# Reading a binder interface: a minibinder for RecX

The target is the regulatory protein RecX from Gammaproteobacteria, known as a modulator of the recombinase RecA. The sequence used here may be just one domain of the protein.

Target sequence: MSADDHAAAREVAIRLLARREYAVAELRARMEQRDHEPAIADAVVAELAEERLVSDERFAEAFVNSRVERGQGPMKIGAELRQRGVEPALADPHLEAVDWVEQARAAYQHRFGNAEPPADYRERARRMRFLQQRGFTAEQVRRVVGEDDD

The starting design is a helical minibinder of 93 residues: SESEEEREARNRRSRRRFERLLRELIAEVRRLPRIEGVADRVRRELEEEMERKLRRGEAKEFASRVENLLRIVLANPGMTERQLNRLVGDIME

The site centres on a target helix that presents nonpolar Ile14, Leu17 and Ala18 among charged Glu11, Arg15 and Arg19. Leu53, in a loop, and Arg58, in another helix, add to this surface. The binder meets it mainly with helices 3 and 4.

All structures and binding effects below are computed estimates that only experiments could confirm. Each trial mutates the baseline, meaning the best design so far, and is compared with it. At first the baseline is the starting design.

## Trial 1: E19A + I26V + N85D

With E19A + I26V + N85D, the modelled interface is essentially unchanged. Binder positions 19 and 26 lie in helix 1 and position 85 in helix 4, and none keeps steady contact with the target before or after mutation. Removing one negative charge, adding another and trimming a methyl group away from the contact surface seem to matter little together. The starting design remains the baseline.

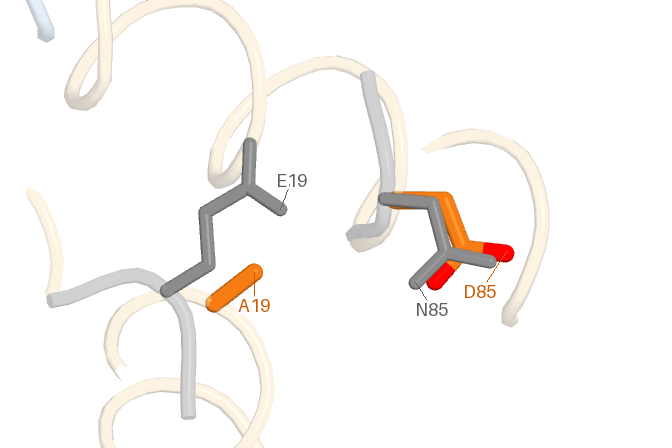
E19A and N85D are shown with no target residue near enough to draw; in the close-ups, old side chains are gray, new ones orange and target residues blue. Only one of the repeated predictions is pictured each time, with dashes for its possible hydrogen bonds; a bond that most other predictions lack is treated as absent in the text.

## Trial 2: R71Q + R86K + E93V

The combination R71Q + R86K + E93V is predicted to impair binding severely. In the baseline, binder Arg71 in helix 3 lies against target Arg58, despite their like charges. Binder Arg86 in helix 4 forms a salt bridge with target Glu11 and rests on Arg15, while the binder's terminal Glu93 pairs with target Arg19.

The variant cannot be placed reliably on the target, so its contacts are unknown and explanations must be inferred from the old ones. Glutamine is shorter than arginine, lysine lacks its flat guanidinium group, and valine cannot form a salt bridge. Any of these could contribute, and none is kept.

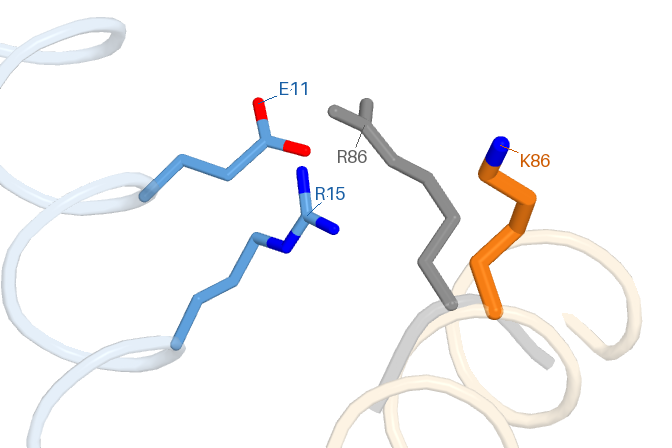
R86K is shown beside target Glu11 and Arg15, with the variant laid onto the baseline pose.

## Trial 3: R65M + R71Y + L87P

The modelled interface deteriorates with R65M + R71Y + L87P, and the binder's position becomes uncertain. Binder Arg65, in helix 3, normally lies along target Arg19 and hydrogen bonds to its backbone, a bond that methionine's side chain cannot donate. Tyrosine puts a rigid ring where binder Arg71 met target Arg58. Binder Leu87 covers target Ile14 and Arg15 from helix 4, and proline both shortens that side chain and tends to disrupt helices. With several plausible causes, the baseline stays as it is.

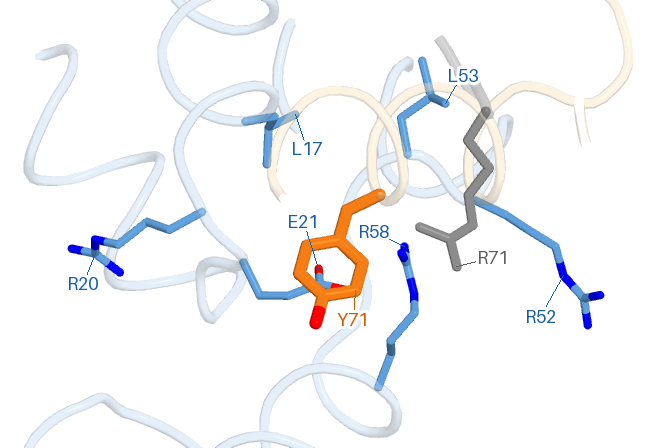
R71Y is overlaid on the baseline pose among target residues including Glu21, Leu53 and Arg58.

## Trial 4: N68Y + R71V + D90Q

A large loss of binding is predicted for N68Y + R71V + D90Q. In the baseline, binder Asn68 in helix 3 hydrogen bonds to the backbone of target Leu17, and binder Asp90 in helix 4 forms a salt bridge with target Arg15. Tyrosine is probably too long to reproduce the first interaction, and neutral glutamine gives up the charge behind the second. Valine at binder position 71 also has little reach toward target Arg58. No dependable binding arrangement emerges, and the set is dropped.

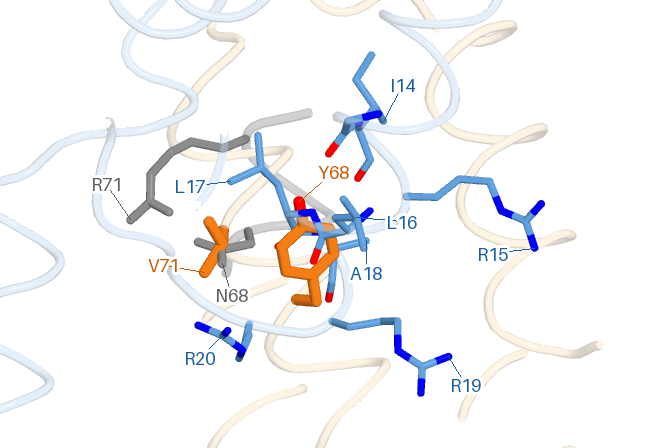
N68Y and R71V are laid onto the baseline pose next to the target stretch from Ala13 to Arg20.

## Trial 5: A75Y + R86Y + I91V

A75Y + R86Y + I91V is predicted to impair binding. Binder Ala75 in helix 3 touches target Leu53, and binder Ile91 in helix 4 touches target Ala18. Tyrosine may crowd the first contact, while valine may loosen the second. Tyrosine at binder position 86 also removes the charge that paired with target Glu11. The variant's placement is too uncertain to distinguish these possibilities, and the baseline is retained.

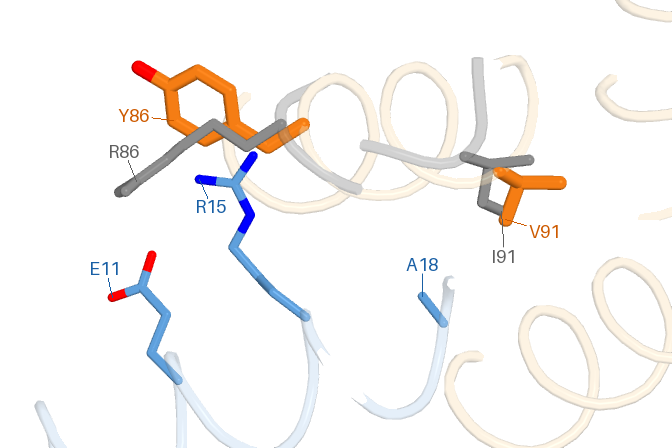
R86Y and I91V are shown with target Glu11, Arg15 and Ala18.

## Trial 6: L87E

With L87E alone, the modelled interface deteriorates sharply. Here the effect belongs to one mutation. Binder Leu87 sits against target Ile14 and Arg15, and one might expect glutamate to benefit from the nearby arginine. Instead, the model no longer settles on a binding arrangement.

The likely lesson is that this position needs a nonpolar fit. Arginine has a hydrocarbon stem that leucine can rest on, whereas a carboxylate pressed against isoleucine loses its surrounding water with little in return. Leu87 stays.

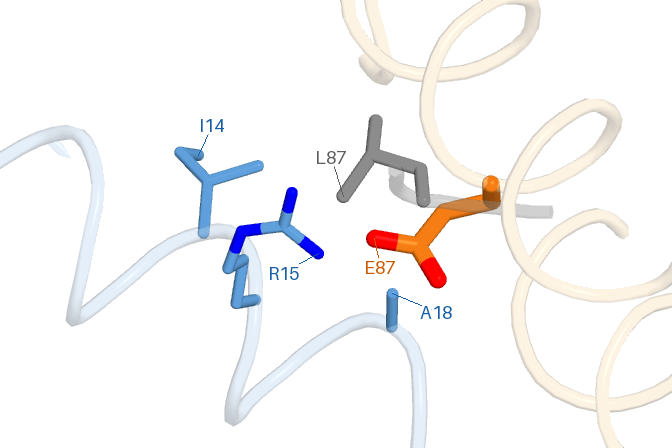
L87E is shown with target Ile14, Arg15 and Ala18.

## Trial 7: N68V + R86A + E93Q

Predicted binding weakens with N68V + R86A + E93Q. Valine at binder position 68 has no polar group to offer the backbone of target Leu17. Alanine at 86 cannot pair with target Glu11, and glutamine at 93 lacks the charge that attracted target Arg19. The variant has no well-defined place on the target, which is consistent with losing these polar interactions but does not rank them. The baseline is unchanged.

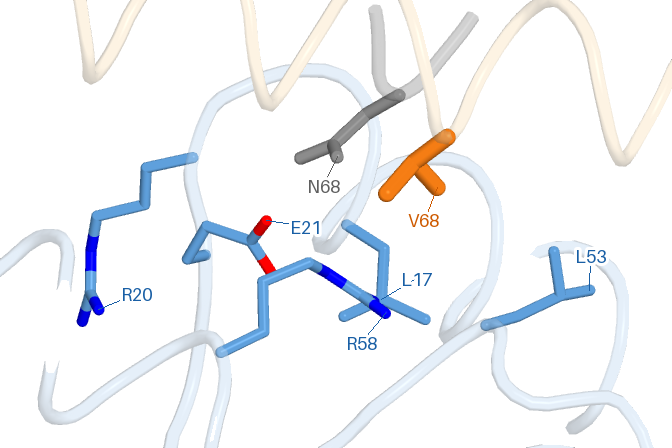
N68V is shown with target Leu17, Arg20, Glu21, Leu53 and Arg58.

## Trial 8: R71H + D90S

The pair R71H + D90S makes the modelled interface deteriorate, leaving the binding geometry unresolved. Histidine is shorter than binder Arg71 and mostly neutral, so it should ease repulsion from target Arg58 but may also lose contact with it. Serine cannot replace the salt bridge from binder Asp90 to target Arg15. Any relief of repulsion seems insufficient to cover the losses, and neither mutation is carried forward.

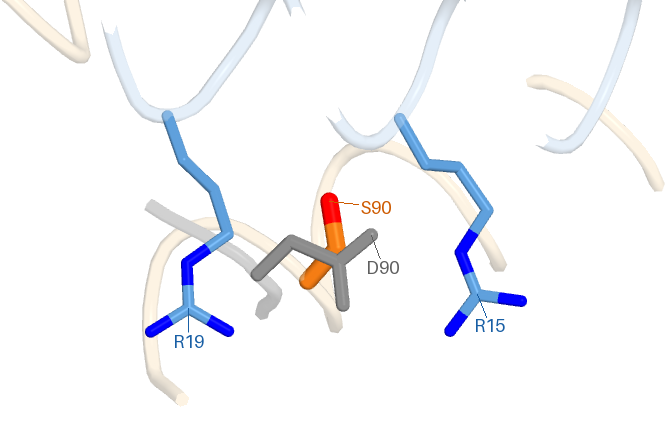
D90S is shown with target Arg15 and Arg19.

## Trial 9: R71N + A75E

R71N + A75E is predicted to impair binding greatly. Both mutations lie on the face of binder helix 3 that meets target Arg58 and Leu53. Asparagine withdraws the long side chain from Arg58, while glutamate puts a larger, charged group where alanine touched Leu53. Target Glu51 is also nearby and could repel it. These remain inferences, because the variant does not dock convincingly, and the baseline holds.

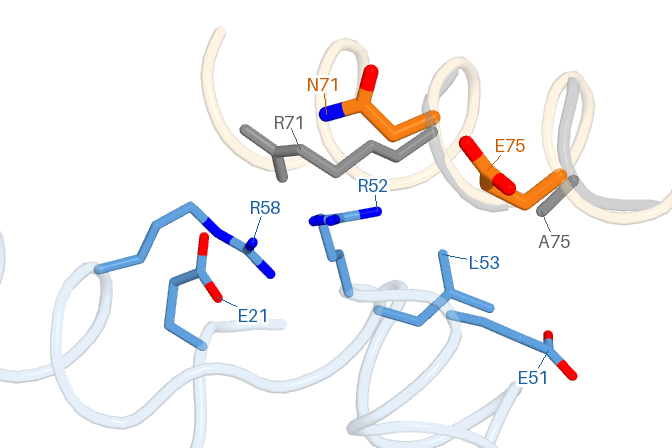
R71N and A75E are shown with target Glu21, Glu51, Arg52, Leu53 and Arg58.

## Trial 10: N68Y + L87R

For N68Y + L87R, the modelled interface deteriorates badly. Tyrosine again replaces the small binder amide that bonded to the backbone of target Leu17. Arginine at binder position 87 brings a positive charge to target Ile14 and Arg15, where neither neighbour is likely to welcome it. No trustworthy complex results. This agrees with a preference for leucine at 87, although the accompanying tyrosine prevents a separate verdict, and both mutations are discarded.

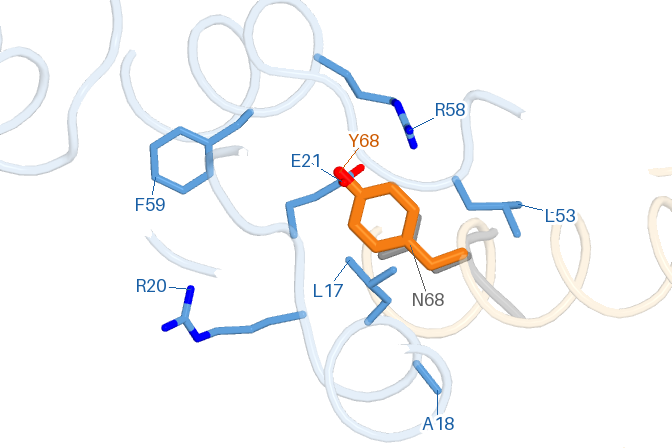
N68Y is superimposed on the baseline pose near target residues including Leu17, Ala18, Arg58 and Phe59.

## Trial 11: R71E + D90E

A steep fall in predicted binding follows R71E + D90E. On paper the pair looks reasonable: glutamate at binder position 71 could attract target Arg58, and glutamate at 90 keeps the charge facing target Arg15. Yet the model finds no clear way to seat the binder.

Target Glu21 also lies near position 71 and may oppose an acid there, while the extra methylene at 90 may misplace the carboxylate. Charge matching with a single neighbour is an incomplete guide. The baseline stays.

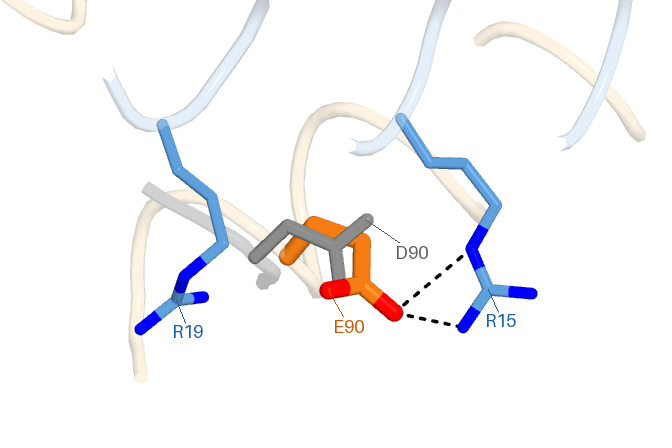
D90E is shown with target Arg15 and Arg19.

## Trial 12: N68D

The single mutation N68D is predicted to impair binding severely. Aspartate is almost the same shape as binder Asn68, but it replaces the amide NH2, a hydrogen bond donor, with a charged oxygen. If Asn68 donates to the backbone carbonyl of target Leu17, aspartate would leave two acceptors facing each other. The variant's position is too doubtful to confirm this, but the need for a short donor would also fit the tyrosine and valine variants. Asn68 is kept.

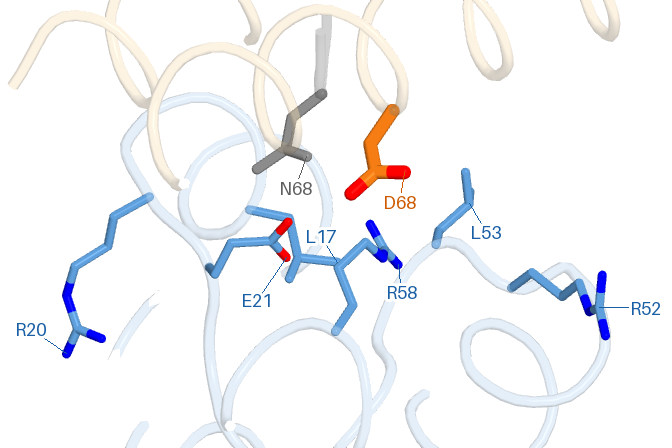
N68D is laid onto the baseline pose near target residues including Leu17, Arg20 and Glu21.

## Trial 13: S14N + N76S

S14N + N76S is predicted to improve binding. Binder position 14, in helix 1, has no lasting target contact with either side chain. In the loop after helix 3, binder Asn76 hydrogen bonded to target Arg10, whereas the smaller Ser76 loses that bond and only grazes target Ile14.

The gains appear elsewhere. Binder Asn68 now rests against target Ala18, and binder Arg71 forms a salt bridge with target Glu21, although binder Arg65 also comes close to the like charge of target Arg19. Helix 3 may be seating itself better, but neither mutation can be credited alone. Both enter the new baseline.

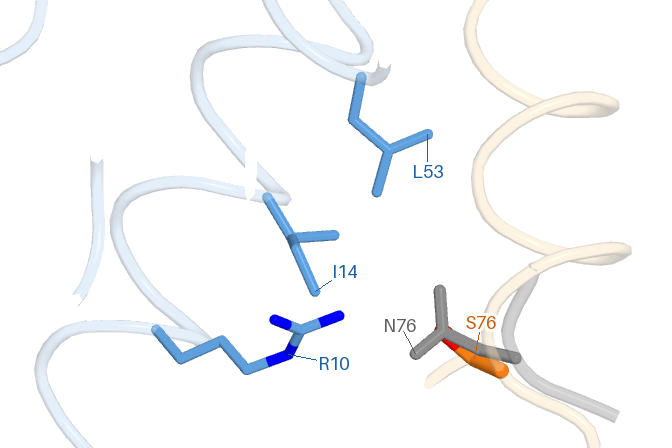
N76S is shown with target Arg10, Ile14 and Leu53.

## Trial 14: R65I + R86K + D90V

Against this baseline, the modelled interface deteriorates with R65I + R86K + D90V. Binder Ile65 merely brushes target Ala18 and Arg19, losing arginine's hydrogen bond to the Arg19 backbone. Binder Lys86 preserves the salt bridge with target Glu11 but no longer lies against Arg15. Binder Val90 touches target Arg15 and keeps a hydrogen bond from its own backbone to Arg19, but loses aspartate's salt bridge and its packing against Arg19.

Close approaches between like charges disappear at 65 and 86, yet the prediction is poorer. The lost bonds and packing probably outweigh that relief, and the set is not adopted.

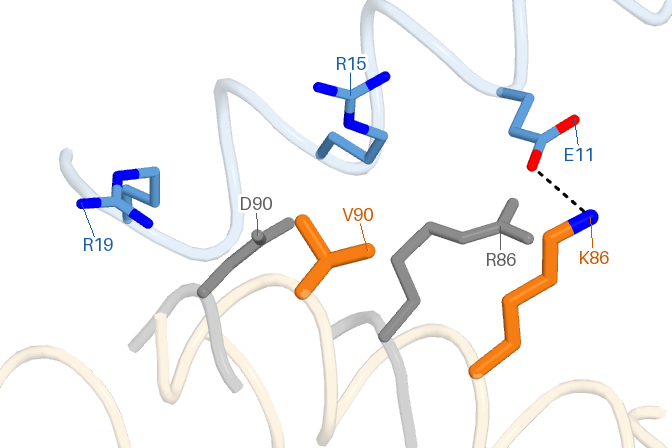
D90V and R86K are shown with target Glu11, Arg15 and Arg19.

## Trial 15: A9E + V38A + E81R

The modelled interface improves with A9E + V38A + E81R. These binder positions lie in helices 1, 2 and 4, respectively, and none engages the target consistently in either design. The contacts therefore do not explain the gain. Alanine favors helices more than valine does, and the charge changes could affect the binder's own fold, but these ideas are untested. All three mutations join the baseline.

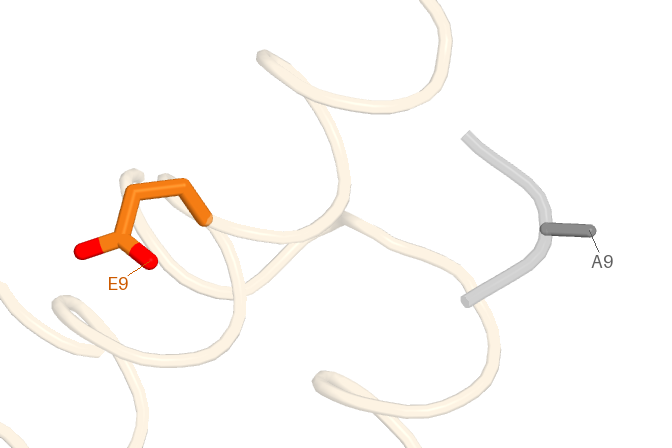
A9E is shown with the old binder laid onto the new pose and no target residue close enough to draw.

## Trial 16: A75T + L87F + D90K

A75T + L87F + D90K is predicted to cause a major loss of binding. Threonine adds a branched side chain where binder Ala75 meets target Leu53. Phenylalanine keeps binder position 87 nonpolar but may fit poorly against target Ile14 and Arg15. Lysine reverses the charge of binder Asp90, turning attraction to target Arg15 into likely repulsion. That reversal is an obvious suspect, but it is not isolated and the variant has no reliable docked position. The baseline is retained.

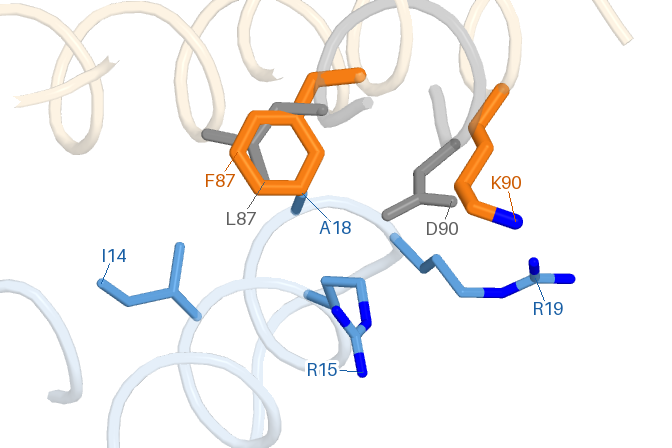
L87F and D90K are shown with target Ile14, Arg15, Ala18 and Arg19.

## Trial 17: R65E + R71Y + I91W

With R65E + R71Y + I91W, the modelled interface deteriorates drastically. Glutamate at binder position 65 might attract target Arg19, but cannot donate a hydrogen bond to its backbone. Tyrosine at 71 forfeits the salt bridge with target Glu21. Tryptophan at 91 may be too bulky for the space isoleucine fills beside target Ala18. How the variant would sit is unclear, and none of its mutations is kept.

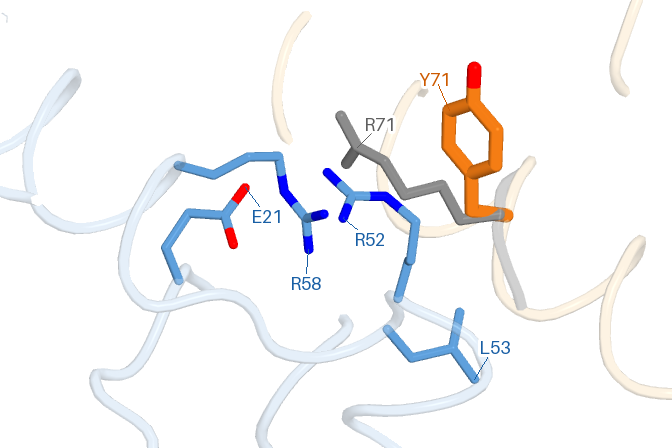
R71Y is overlaid on the baseline pose with target Glu21, Arg52, Leu53 and Arg58.

## Trial 18: E58D

E58D is predicted to improve binding substantially. Binder position 58, in helix 3, makes no steady target contact as either glutamate or aspartate. The mutation preserves the charge and shortens the side chain by one methylene. Farther along the helix, binder Asn68 gains a hydrogen bond to the backbone of target Ala18.

Aspartate often stabilizes the start of a helix, so it may subtly reposition helix 3. The gain belongs to this mutation, but the mechanism is an inference. E58D is carried forward.

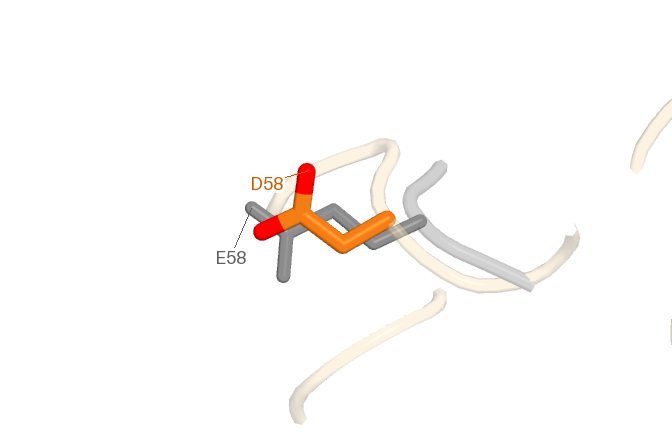
E58D is shown with no target residue within drawing distance.

## The final design

The best design comes from trial 18 and carries A9E + S14N + V38A + E58D + N76S + E81R. Its interface is modelled with confidence, and its predicted binding is far better than that of the start.

Final sequence: SESEEEREERNRRNRRRFERLLRELIAEVRRLPRIEGAADRVRRELEEEMERKLRRGDAKEFASRVENLLRIVLASPGMTRRQLNRLVGDIME

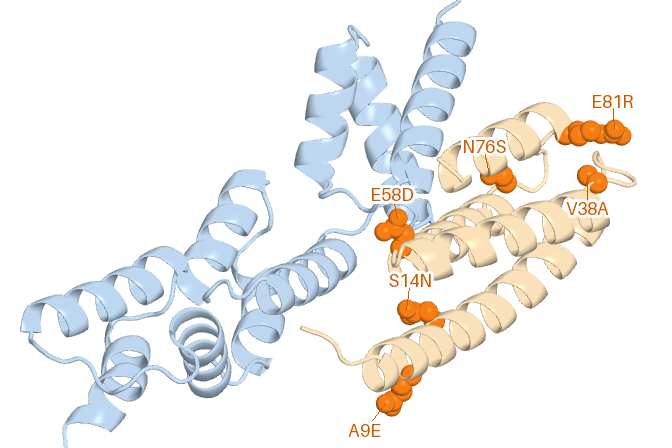
The final complex is shown with the target pale blue, the binder pale orange and side chains that differ from the start as orange spheres.

## What the predictions favor against RecX

The predictions favor a closely fitting nonpolar centre. Binder Leu87 covers target Ile14 and the stem of Arg15, Ile72 meets Ile14 and Ala18, Ile91 meets Ala18, and small Ala75 sits against Leu53. Beside them, binder position 68 appears to need a short, neutral hydrogen bond donor, with asparagine reaching the backbone of target Leu17 and Ala18. The most direct evidence concerns Leu87 and Asn68, where single mutations to acids are strongly disfavored. Ile72 is never varied, and the other positions are tested only in combinations.

Around this centre, the models favor charged side chains with suitable reach. Binder Asp90 pairs with target Arg15, Arg86 with Glu11, Arg71 with Glu21 and, in the final complex, Lys60 with Glu69. Binder Arg65 bonds to the backbone of target Arg19. The initial contacts made by binder Asn76 and Glu93 are absent from the final interface.

The computed results argue against putting charge into the nonpolar centre, adding bulk at its close contacts, or replacing an interface arginine merely because another arginine lies nearby. They favor preserving the main contact residues while exploring positions at the rim or away from the target, where the retained mutations all lie.